Side-chain changes in a minibinder against a nuclease domain protein

The target is the Phage-Barnase-EndoU-ColicinE5/D-RelE like nuclease 3 domain-containing protein.

Target sequence, possibly a single domain of the protein: MEFATVAKPGAISKVTGVDVRGFRHAVSNQSISHTLKRHGNPKVEAPRGQIAVTPKDFEKLPQIVRLGTVHAPEPHKSLLPRFVIKAEIDGIGYHYVGDVKAGKRRLDMVSLRMKKGSW

Starting binder sequence: MSEKEKAIALWALIKKGFATLLRDAEKASKAKGGKDKEILDEIKGIKAEYRAEKRKRLEELAQ

In silico complex, binder last:
């Protein structure tokens, strides 16, 4: 599902090396399931100083991608150009990982992490 | 749950996210007396984005 046109194309282009003007942010059931599997267990997340992600938390996606700041990714194995958006909303810090699908003119959510405060 | 039902549920969440984004921007505008052009332009941008995404979803569901 595409849900927004890129709000900060210059910042994402700087990090990824891809001109993303007019690209569309997208989220899939697969990326949601992946996020919930990896980051949805409070017994796993709490020792990491993180908050477990729930299905309701994806309600924040428009705010995250519009209001957040763009950062370089952590070390990763993806063959696609990657970026991170960090946003703080109501005291909760969101760490949103996206990949660039240049041939589809699309920015796909890979994962979401949450903690109290800033990332 | 079918792929169509999952897409409807996900869009319902995204709509709530847009509603919150707009509400917060409108509250910030009111706190500044409704005269801050940058906030007014931001509200206009949020509304335009939401209308565009809503239209695309309705078109996809009608297919």
């Amino acid at each position: 599902m595409e849900f927004a046109t890129v709000a900060k194309p210059g910042a994402i282009s700087k990090v990824t090396g891809v001109d993303v003007r007019g690209f569309r942010h997208a989220v899939s059931n697969q990326s949601i399931s992946h996020t919930l599997k990896r980051h949805g267990n409070p017994k796993v997340e709490a020792p990491r100083g993180q908050i477990a992600v729930t299905p309701k938390d994806f309600e924040k996606l428009p705010q995250i991608v519009r209001l957040g700041t763009v950062h370089a990714p952590e070390p990763h194995k993806s063959l696609l150009p990657r970026f991170v958006i960090k946003a703080e909303i109501d005291g909760i810090g969101y760490h949103y990982v996206g990949d660039v699908k240049a041939g589809k003119r699309r920015l796909d959510m890979v994962s979401l992490r949450m903690k109290k405060g800033s990332w | 749950m079918s792929e169509k039902e999952k897409a409807i549920a996900l869009w319902a969440l995204i709509k709530k996210g847009f509603a919150t984004l707009l509400r917060d921007a409108e509250k910030a505008s009111k706190a500044k007396g409704g005269k801050d052009k940058e906030i007014l332009d931001e509200i206009k941008g949020i509304k335009a984005e939401y209308r565009a995404e809503k239209r695309k979803r309705l078109e996809e569901l009608a297919q």

All structures and changes in binding described here are computed predictions, and none has been measured.

Carrying p.Leu21His, the first candidate is predicted to be greatly impaired in binding relative to the starting design. Leu21, in the binder's first helix, rests against target Pro62, Gln63, Arg66 and Leu67, whereas the histidine variant cannot be placed reliably on the target. A polar ring is probably a poor substitute for leucine among the nonpolar parts of these side chains. The starting design remains the current lead.

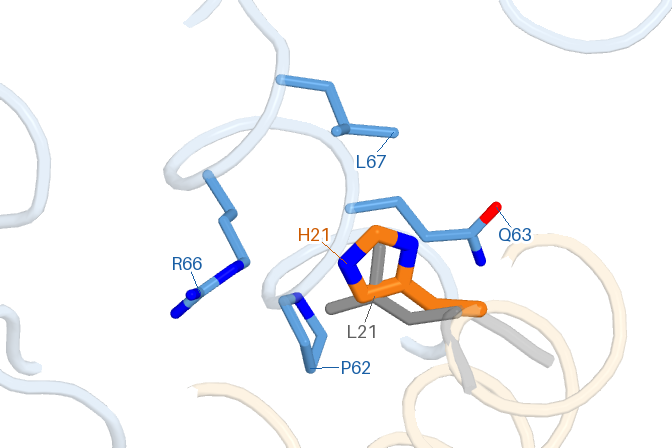
Binder change p.Leu21His, with the old side chain in gray, the new one in orange, and target Pro62, Gln63, Arg66 and Leu67 in blue. Dashes in these pictures mark polar contacts in a single prediction; a bond that most other predictions lack is treated as absent in the text.

Taken alone, the p.Lys6Asp variant is expected to bind far less tightly than the current lead. Binder Lys6, in the first helix, lies against target Asn29, and with aspartate no dependable bound arrangement emerges. Either the shorter reach or the reversed charge could be responsible. Lysine stays.

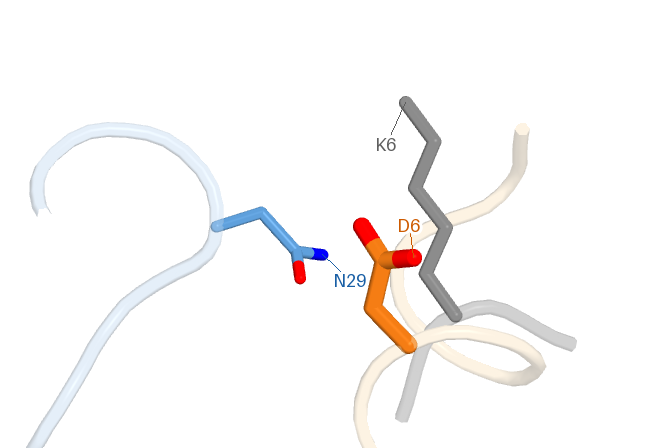
Binder change p.Lys6Asp beside target Asn29.

According to the structural model, p.Glu49Gly sharply decreases binding. Glu49, in the binder's second helix, leans on target Ala4 and Thr5 and hydrogen bonds to the Thr5 backbone. The glycine variant has no well-defined place on the target, plausibly because it offers this strand no side chain and may also loosen the helix. The change is dropped.

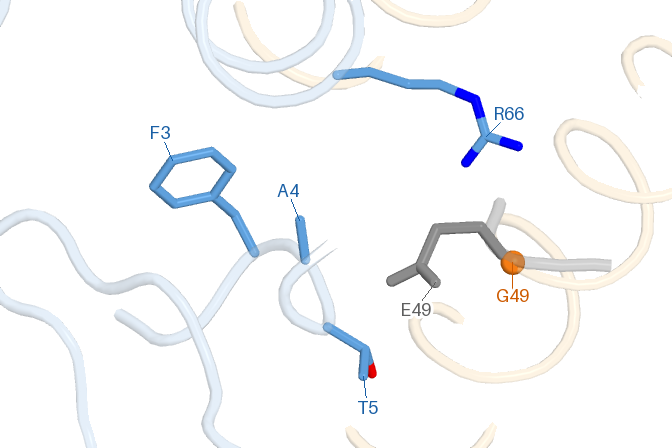
Binder change p.Glu49Gly with target Phe3, Ala4, Thr5 and Arg66.

With p.Glu49Ser, the binder is improved in predicted binding over the current lead. Serine gives up glutamate's packing against target Ala4 and Thr5 but keeps the hydrogen bond to the Thr5 backbone. Elsewhere, binder Ile14, Phe18 and Glu42 gain packing against target Phe3, Ala4 and Arg66, respectively. A shorter side chain that still bonds to the strand may let both helices settle closer. This candidate becomes the current lead.

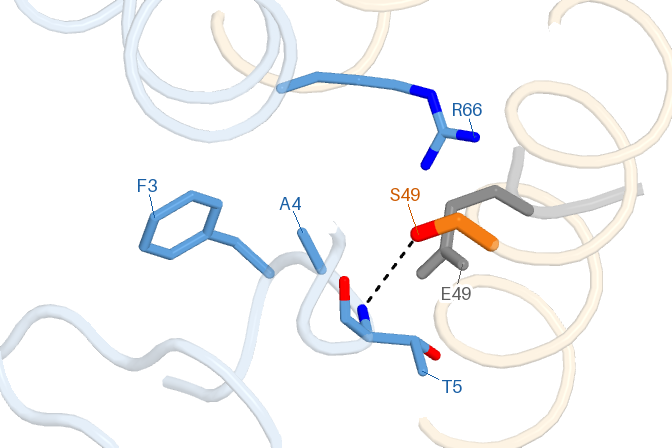
Binder change p.Glu49Ser with target Phe3, Ala4, Thr5 and Arg66.

On its own, p.Ser49Phe is predicted to make binding much weaker than in the current lead. The hydrogen bond to the backbone of target Thr5 disappears, phenylalanine finds no lasting contact, and the binder sits differently on the target. The site seems unable to take a bulky ring with no hydrogen-bonding group, and serine is retained.

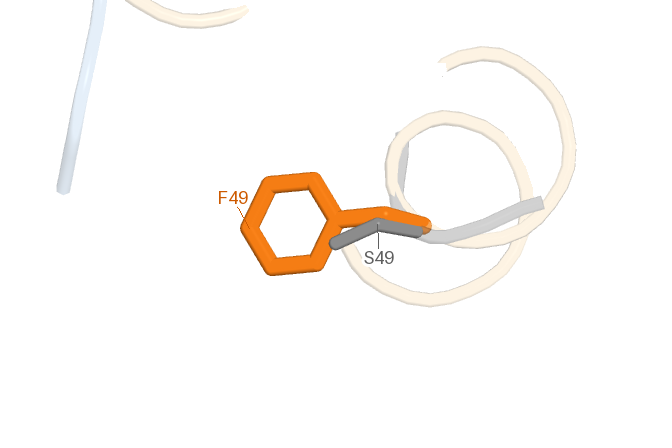
Binder change p.Ser49Phe, with no target residue near enough to be drawn.

In the model, p.Phe18Val greatly decreases binding compared with the current lead. Phe18, in the binder's first helix, touches both target Ala4 on a strand and Pro62 on a helix. With valine the binder shifts, and the new side chain only grazes target Leu36 and Pro55. A short, branched residue probably cannot span the space that the ring fills. The change is set aside.

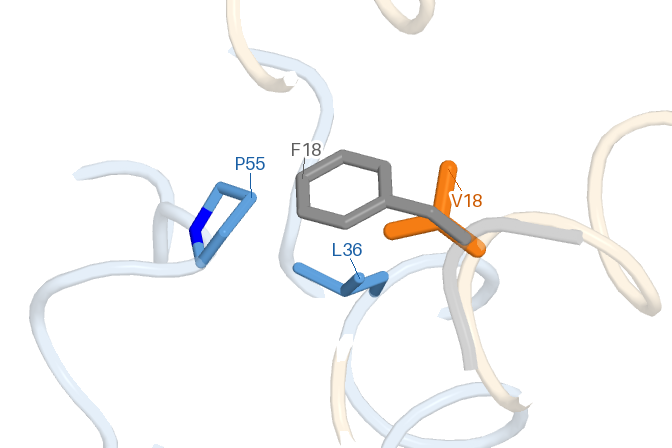
Binder change p.Phe18Val with target Leu36 and Pro55.

Carrying p.Phe18His, the binder is computed to bind better than the current lead. Histidine keeps a ring against target Pro62 and trades the Ala4 contact for a hydrogen bond to the backbone of target Phe3. Binder Ser49 adds a hydrogen bond to target Thr5, and binder Glu53 now packs against target Glu2 and Arg24, although binder Arg57 loses its bond to the backbone of target Glu2. The likely advantage is a ring that both fills the space and satisfies a polar backbone group. The change is carried forward.

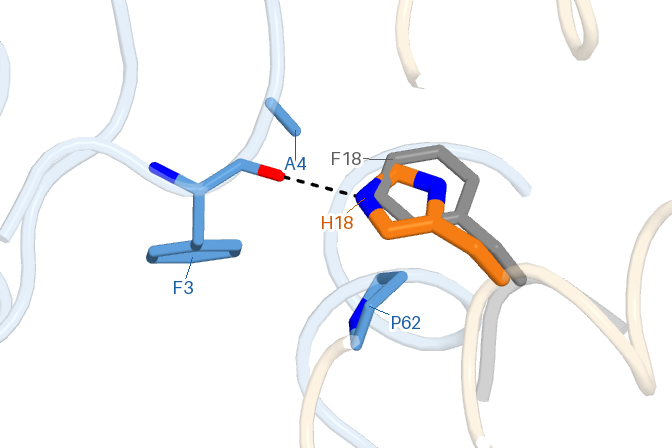
Binder change p.Phe18His with target Phe3, Ala4 and Pro62.

Taken alone, the p.Glu53Asp variant is expected to bind about as tightly as the current lead. Glu53, in the binder's second helix, contacts target Glu2, Phe3, Ala4 and Arg24 and bonds to the Thr5 backbone. Aspartate keeps only the salt bridge to Arg24. Binder His18 loses its bond to target Phe3, while binder Ser49 exchanges a bond to target Thr5 for a backbone-mediated one to Arg24. Relief from the like charge of target Glu2 may offset the losses. The change is not adopted.

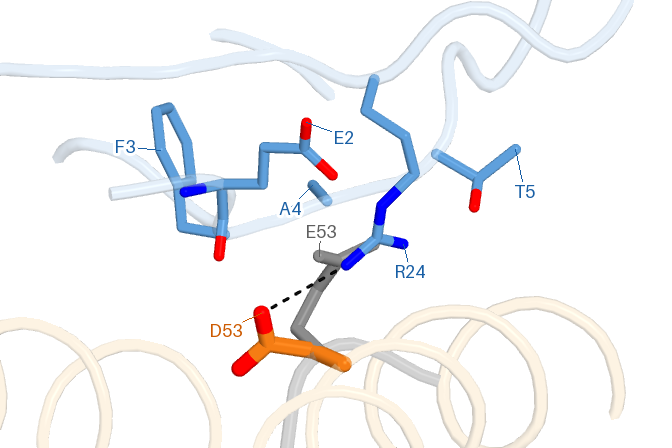
Binder change p.Glu53Asp with target Glu2, Phe3, Ala4, Thr5 and Arg24.

According to the prediction, p.Leu10Arg severely decreases binding. Leu10, in the binder's first helix, occupies a hydrophobic patch formed by target Met1, Val27 and Ile32, and the arginine variant yields no trustworthy complex. Burying a long, charged side chain there is presumably costly. The current lead stands.

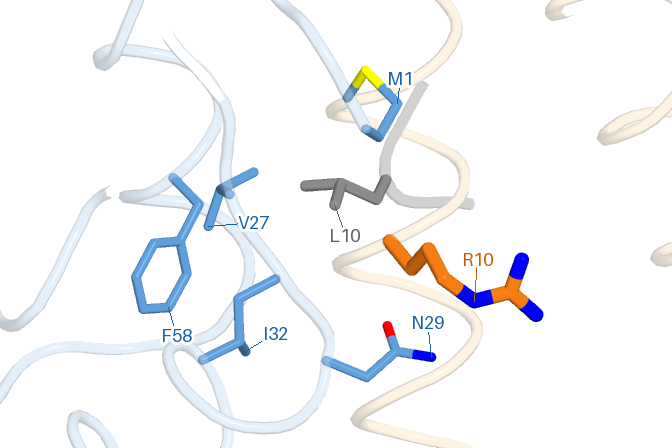
Binder change p.Leu10Arg with target Met1, Val27, Asn29, Ile32 and Phe58.

With p.Gly45Ile, the binder is impaired in modelled binding relative to the current lead. Gly45, in the binder's second helix, scarcely reaches target Arg66, while isoleucine rests against it. However, binder Ser49 loses a hydrogen bond to target Thr5, and binder Glu53 loses contact with target Glu2. The added bulk may prop the helix away from the strand, so that a local gain brings losses further along. Glycine stays.

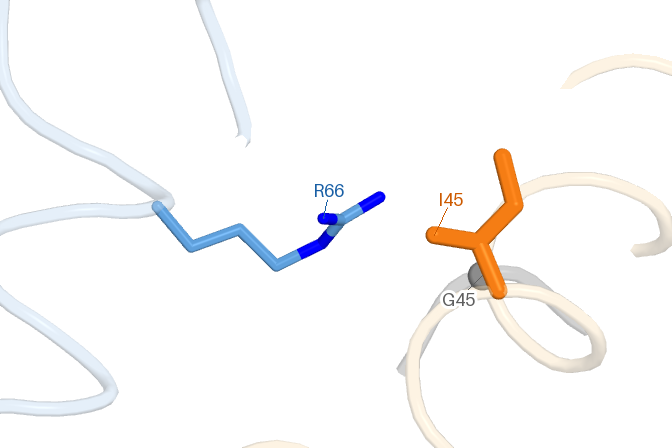
Binder change p.Gly45Ile beside target Arg66.

By itself, p.Lys56Arg is predicted to give roughly the same binding as the current lead. At this position in the binder's second helix, either residue forms a salt bridge with target Glu2 and lies against the like-charged target Arg24, which may explain the tie. Packing is lost between binder Leu10 and target Val27, and between binder Glu53 and target Arg24, at no evident cost. Lysine is kept.

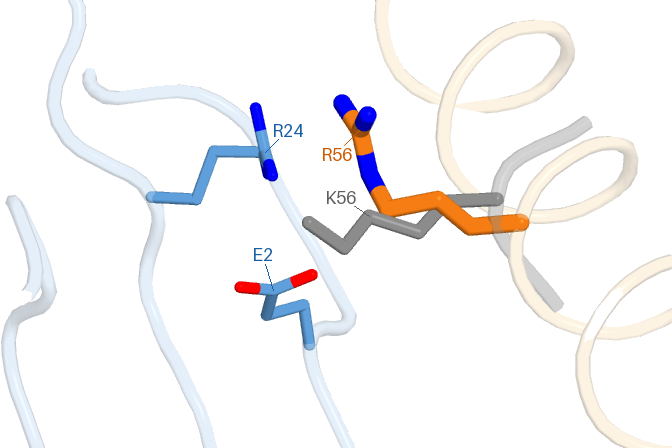
Binder change p.Lys56Arg with target Glu2 and Arg24.

The structural model indicates that p.Ala7Gly increases binding over the current lead. Alanine and glycine alike only brush target Met1 and Asn29 from the binder's first helix, so the contacts do not explain the gain. This candidate takes over as the current lead.

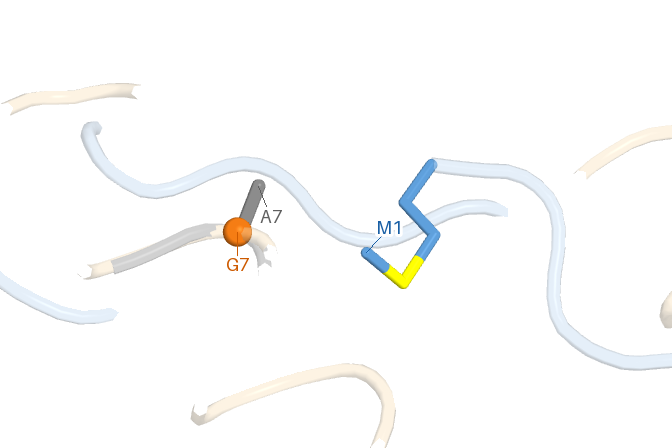
Binder change p.Ala7Gly beside target Met1.

Carrying p.Glu53Asp, now alongside Gly7, the binder is predicted to bind less well than the current lead. Aspartate keeps the salt bridge to target Arg24 and the contacts with Glu2 and Phe3, but stops packing against Ala4 and Arg24, and its hydrogen bond moves from the Thr5 backbone to that of Ala4. Binder Lys56 loses its salt bridge to target Glu2 and its closeness to Arg24. A charge held against the strand with less packing may be the cost, and the earlier tie suggests that the effect depends on context. The change is dropped.

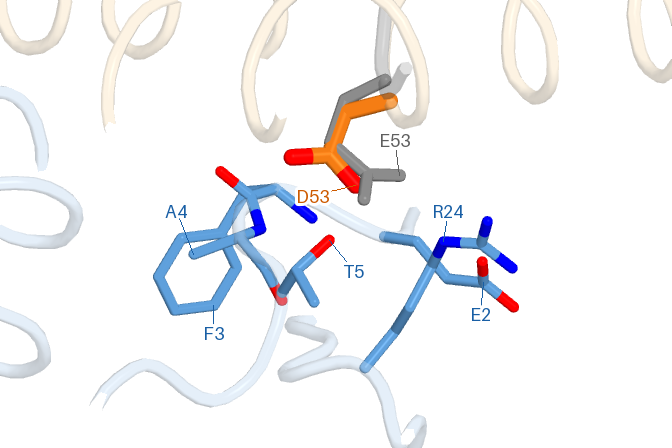
Binder change p.Glu53Asp among target Glu2, Phe3, Ala4, Thr5 and Arg24.

Taken alone, the p.Glu53Ala variant is expected to bind more tightly than the current lead. Alanine touches only target Phe3, giving up glutamate's other contacts, including the Arg24 salt bridge and the Thr5 backbone bond. Binder Lys56 again loses its charge interactions with target Glu2 and Arg24. Glutamate's polar contacts may not repay the cost of stripping water from its charge, whereas alanine is small, neutral and favorable in a helix. The change joins the current lead.

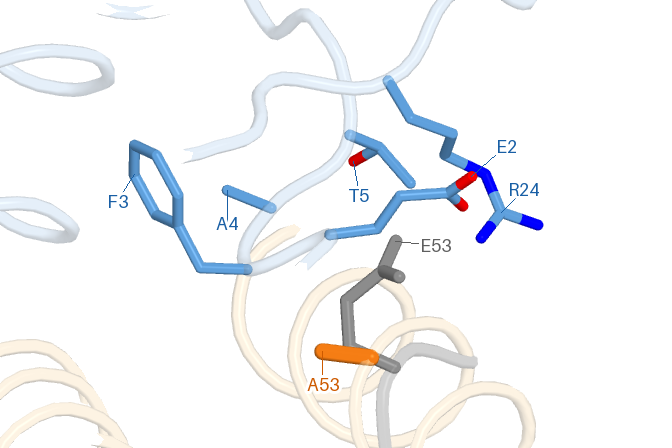
Binder change p.Glu53Ala with target Glu2, Phe3, Ala4, Thr5 and Arg24.

As modelled, p.Ala53Lys decreases binding by a wide margin. In place of alanine's compact contact with target Phe3, there is no reliable placement of the binder at all. Lysine probably crowds the strand and brings a positive charge too near target Arg24. The current lead keeps alanine.

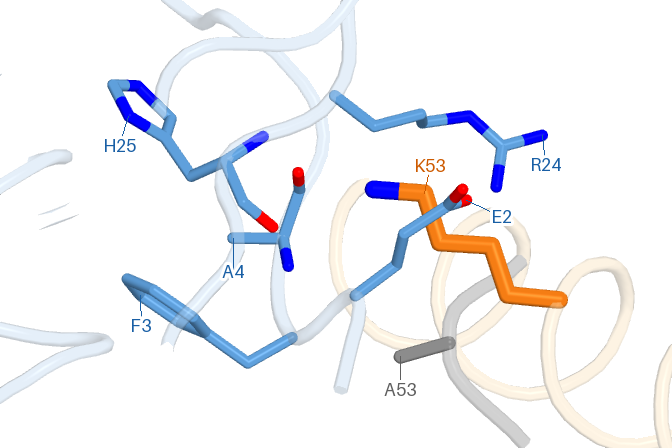
Binder change p.Ala53Lys with target Glu2, Phe3, Ala4, Arg24 and His25.

With p.Ile46Lys, the binder is heavily impaired in predicted binding relative to the current lead. Ile46, in the binder's second helix, lies against target Arg66, and the lysine variant has no convincing bound position. Replacing a nonpolar surface with a positive charge beside arginine likely turns packing into repulsion. Isoleucine stays.

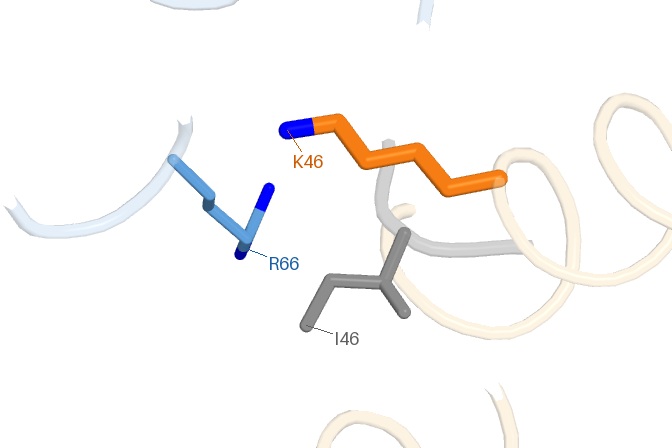
Binder change p.Ile46Lys beside target Arg66.

Tried with binder Ala53 in place, the p.Lys56Arg variant is expected to bind about as tightly as the current lead. Lysine here simply touches target Glu2, and arginine adds a salt bridge to it. Such a bridge may be worth little where water competes for the charges. The change is not carried forward.

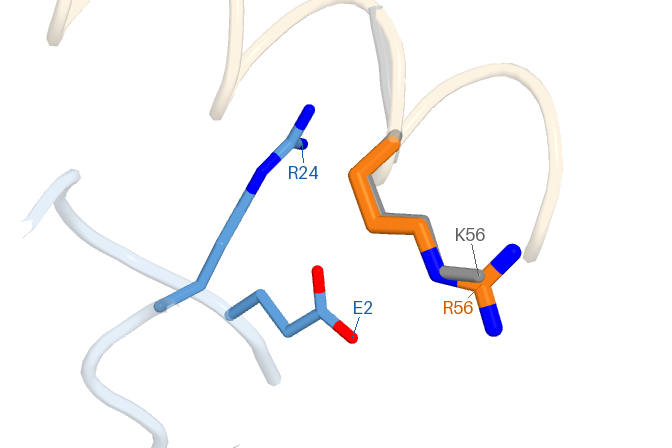
Binder change p.Lys56Arg near target Glu2 and Arg24.

According to the structural model, p.Leu13Glu leaves binding essentially unaffected. Leu13, in the binder's first helix, contacts target Lys56 and Glu59, while glutamate keeps only Glu59, despite their like charges. Binder Lys16 comes near the like-charged target Lys56, binder Ser49 gains packing against target Thr5, and binder Glu42 loses packing against target Arg66. This tolerance suggests a partly exposed position. The current lead is retained.

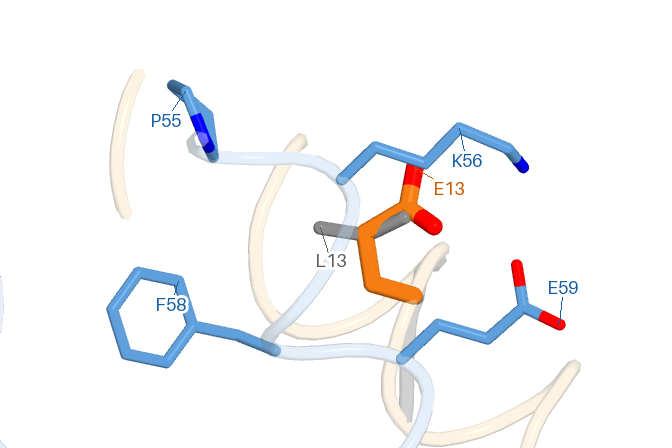
Binder change p.Leu13Glu with target Pro55, Lys56, Phe58 and Glu59.

Carrying p.Glu3Arg, the binder is about unchanged in predicted binding relative to the current lead. Glu3, at the start of the binder's first helix, hydrogen bonds to target Asn29, which arginine only skims. That bond appears to contribute little, and the change is not kept.

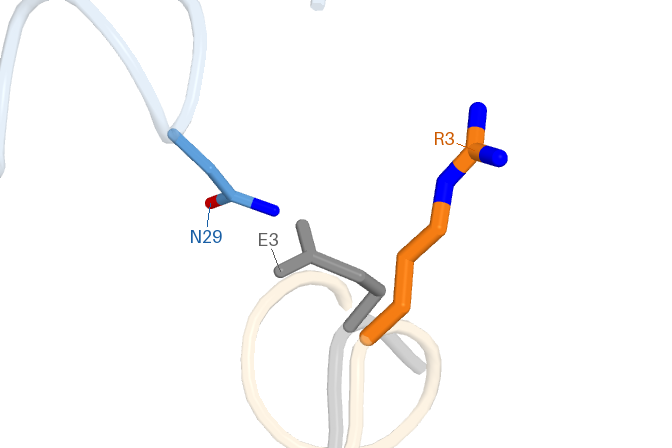
Binder change p.Glu3Arg beside target Asn29.

The best design overall combines p.Ala7Gly, p.Phe18His, p.Glu49Ser and p.Glu53Ala. It is predicted to bind far better than the starting design, and its interface is modelled with confidence.

Final binder sequence: MSEKEKGIALWALIKKGHATLLRDAEKASKAKGGKDKEILDEIKGIKASYRAAKRKRLEELAQ

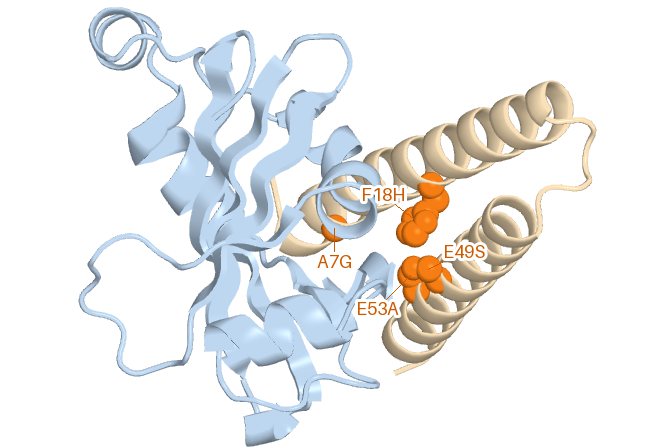
The whole final complex, with the target in pale blue, the binder in pale orange and the side chains that differ from the start as orange spheres.

Against this target, the predictions favor nonpolar side chains at binder position 10, facing target Met1, Val27 and Ile32, at position 21, facing the target helix from Pro62 to Leu67, and at position 46, facing target Arg66. The polar or charged replacement tried at each is very damaging. Binder Trp11, Ile14 and Glu42 also sit in the interface, but their importance is untested. Along the target strand from Phe3 to Thr5, the predictions favor close-fitting, uncharged residues: a hydrogen-bonding ring at binder position 18, a small hydroxyl side chain at 49 and alanine at 53.

The predictions also favor lysine over aspartate at binder position 6, glycine over isoleucine at 45 and, for no clear reason, glycine over alanine at 7. They argue against valine at 18, glycine or phenylalanine at 49, and charge at 53, especially lysine. Binder positions 3, 13 and 56 tolerate the changes tried without gaining from them. An extra contact or salt bridge does not by itself improve predicted binding, and a snug fit against the target strand appears to matter more.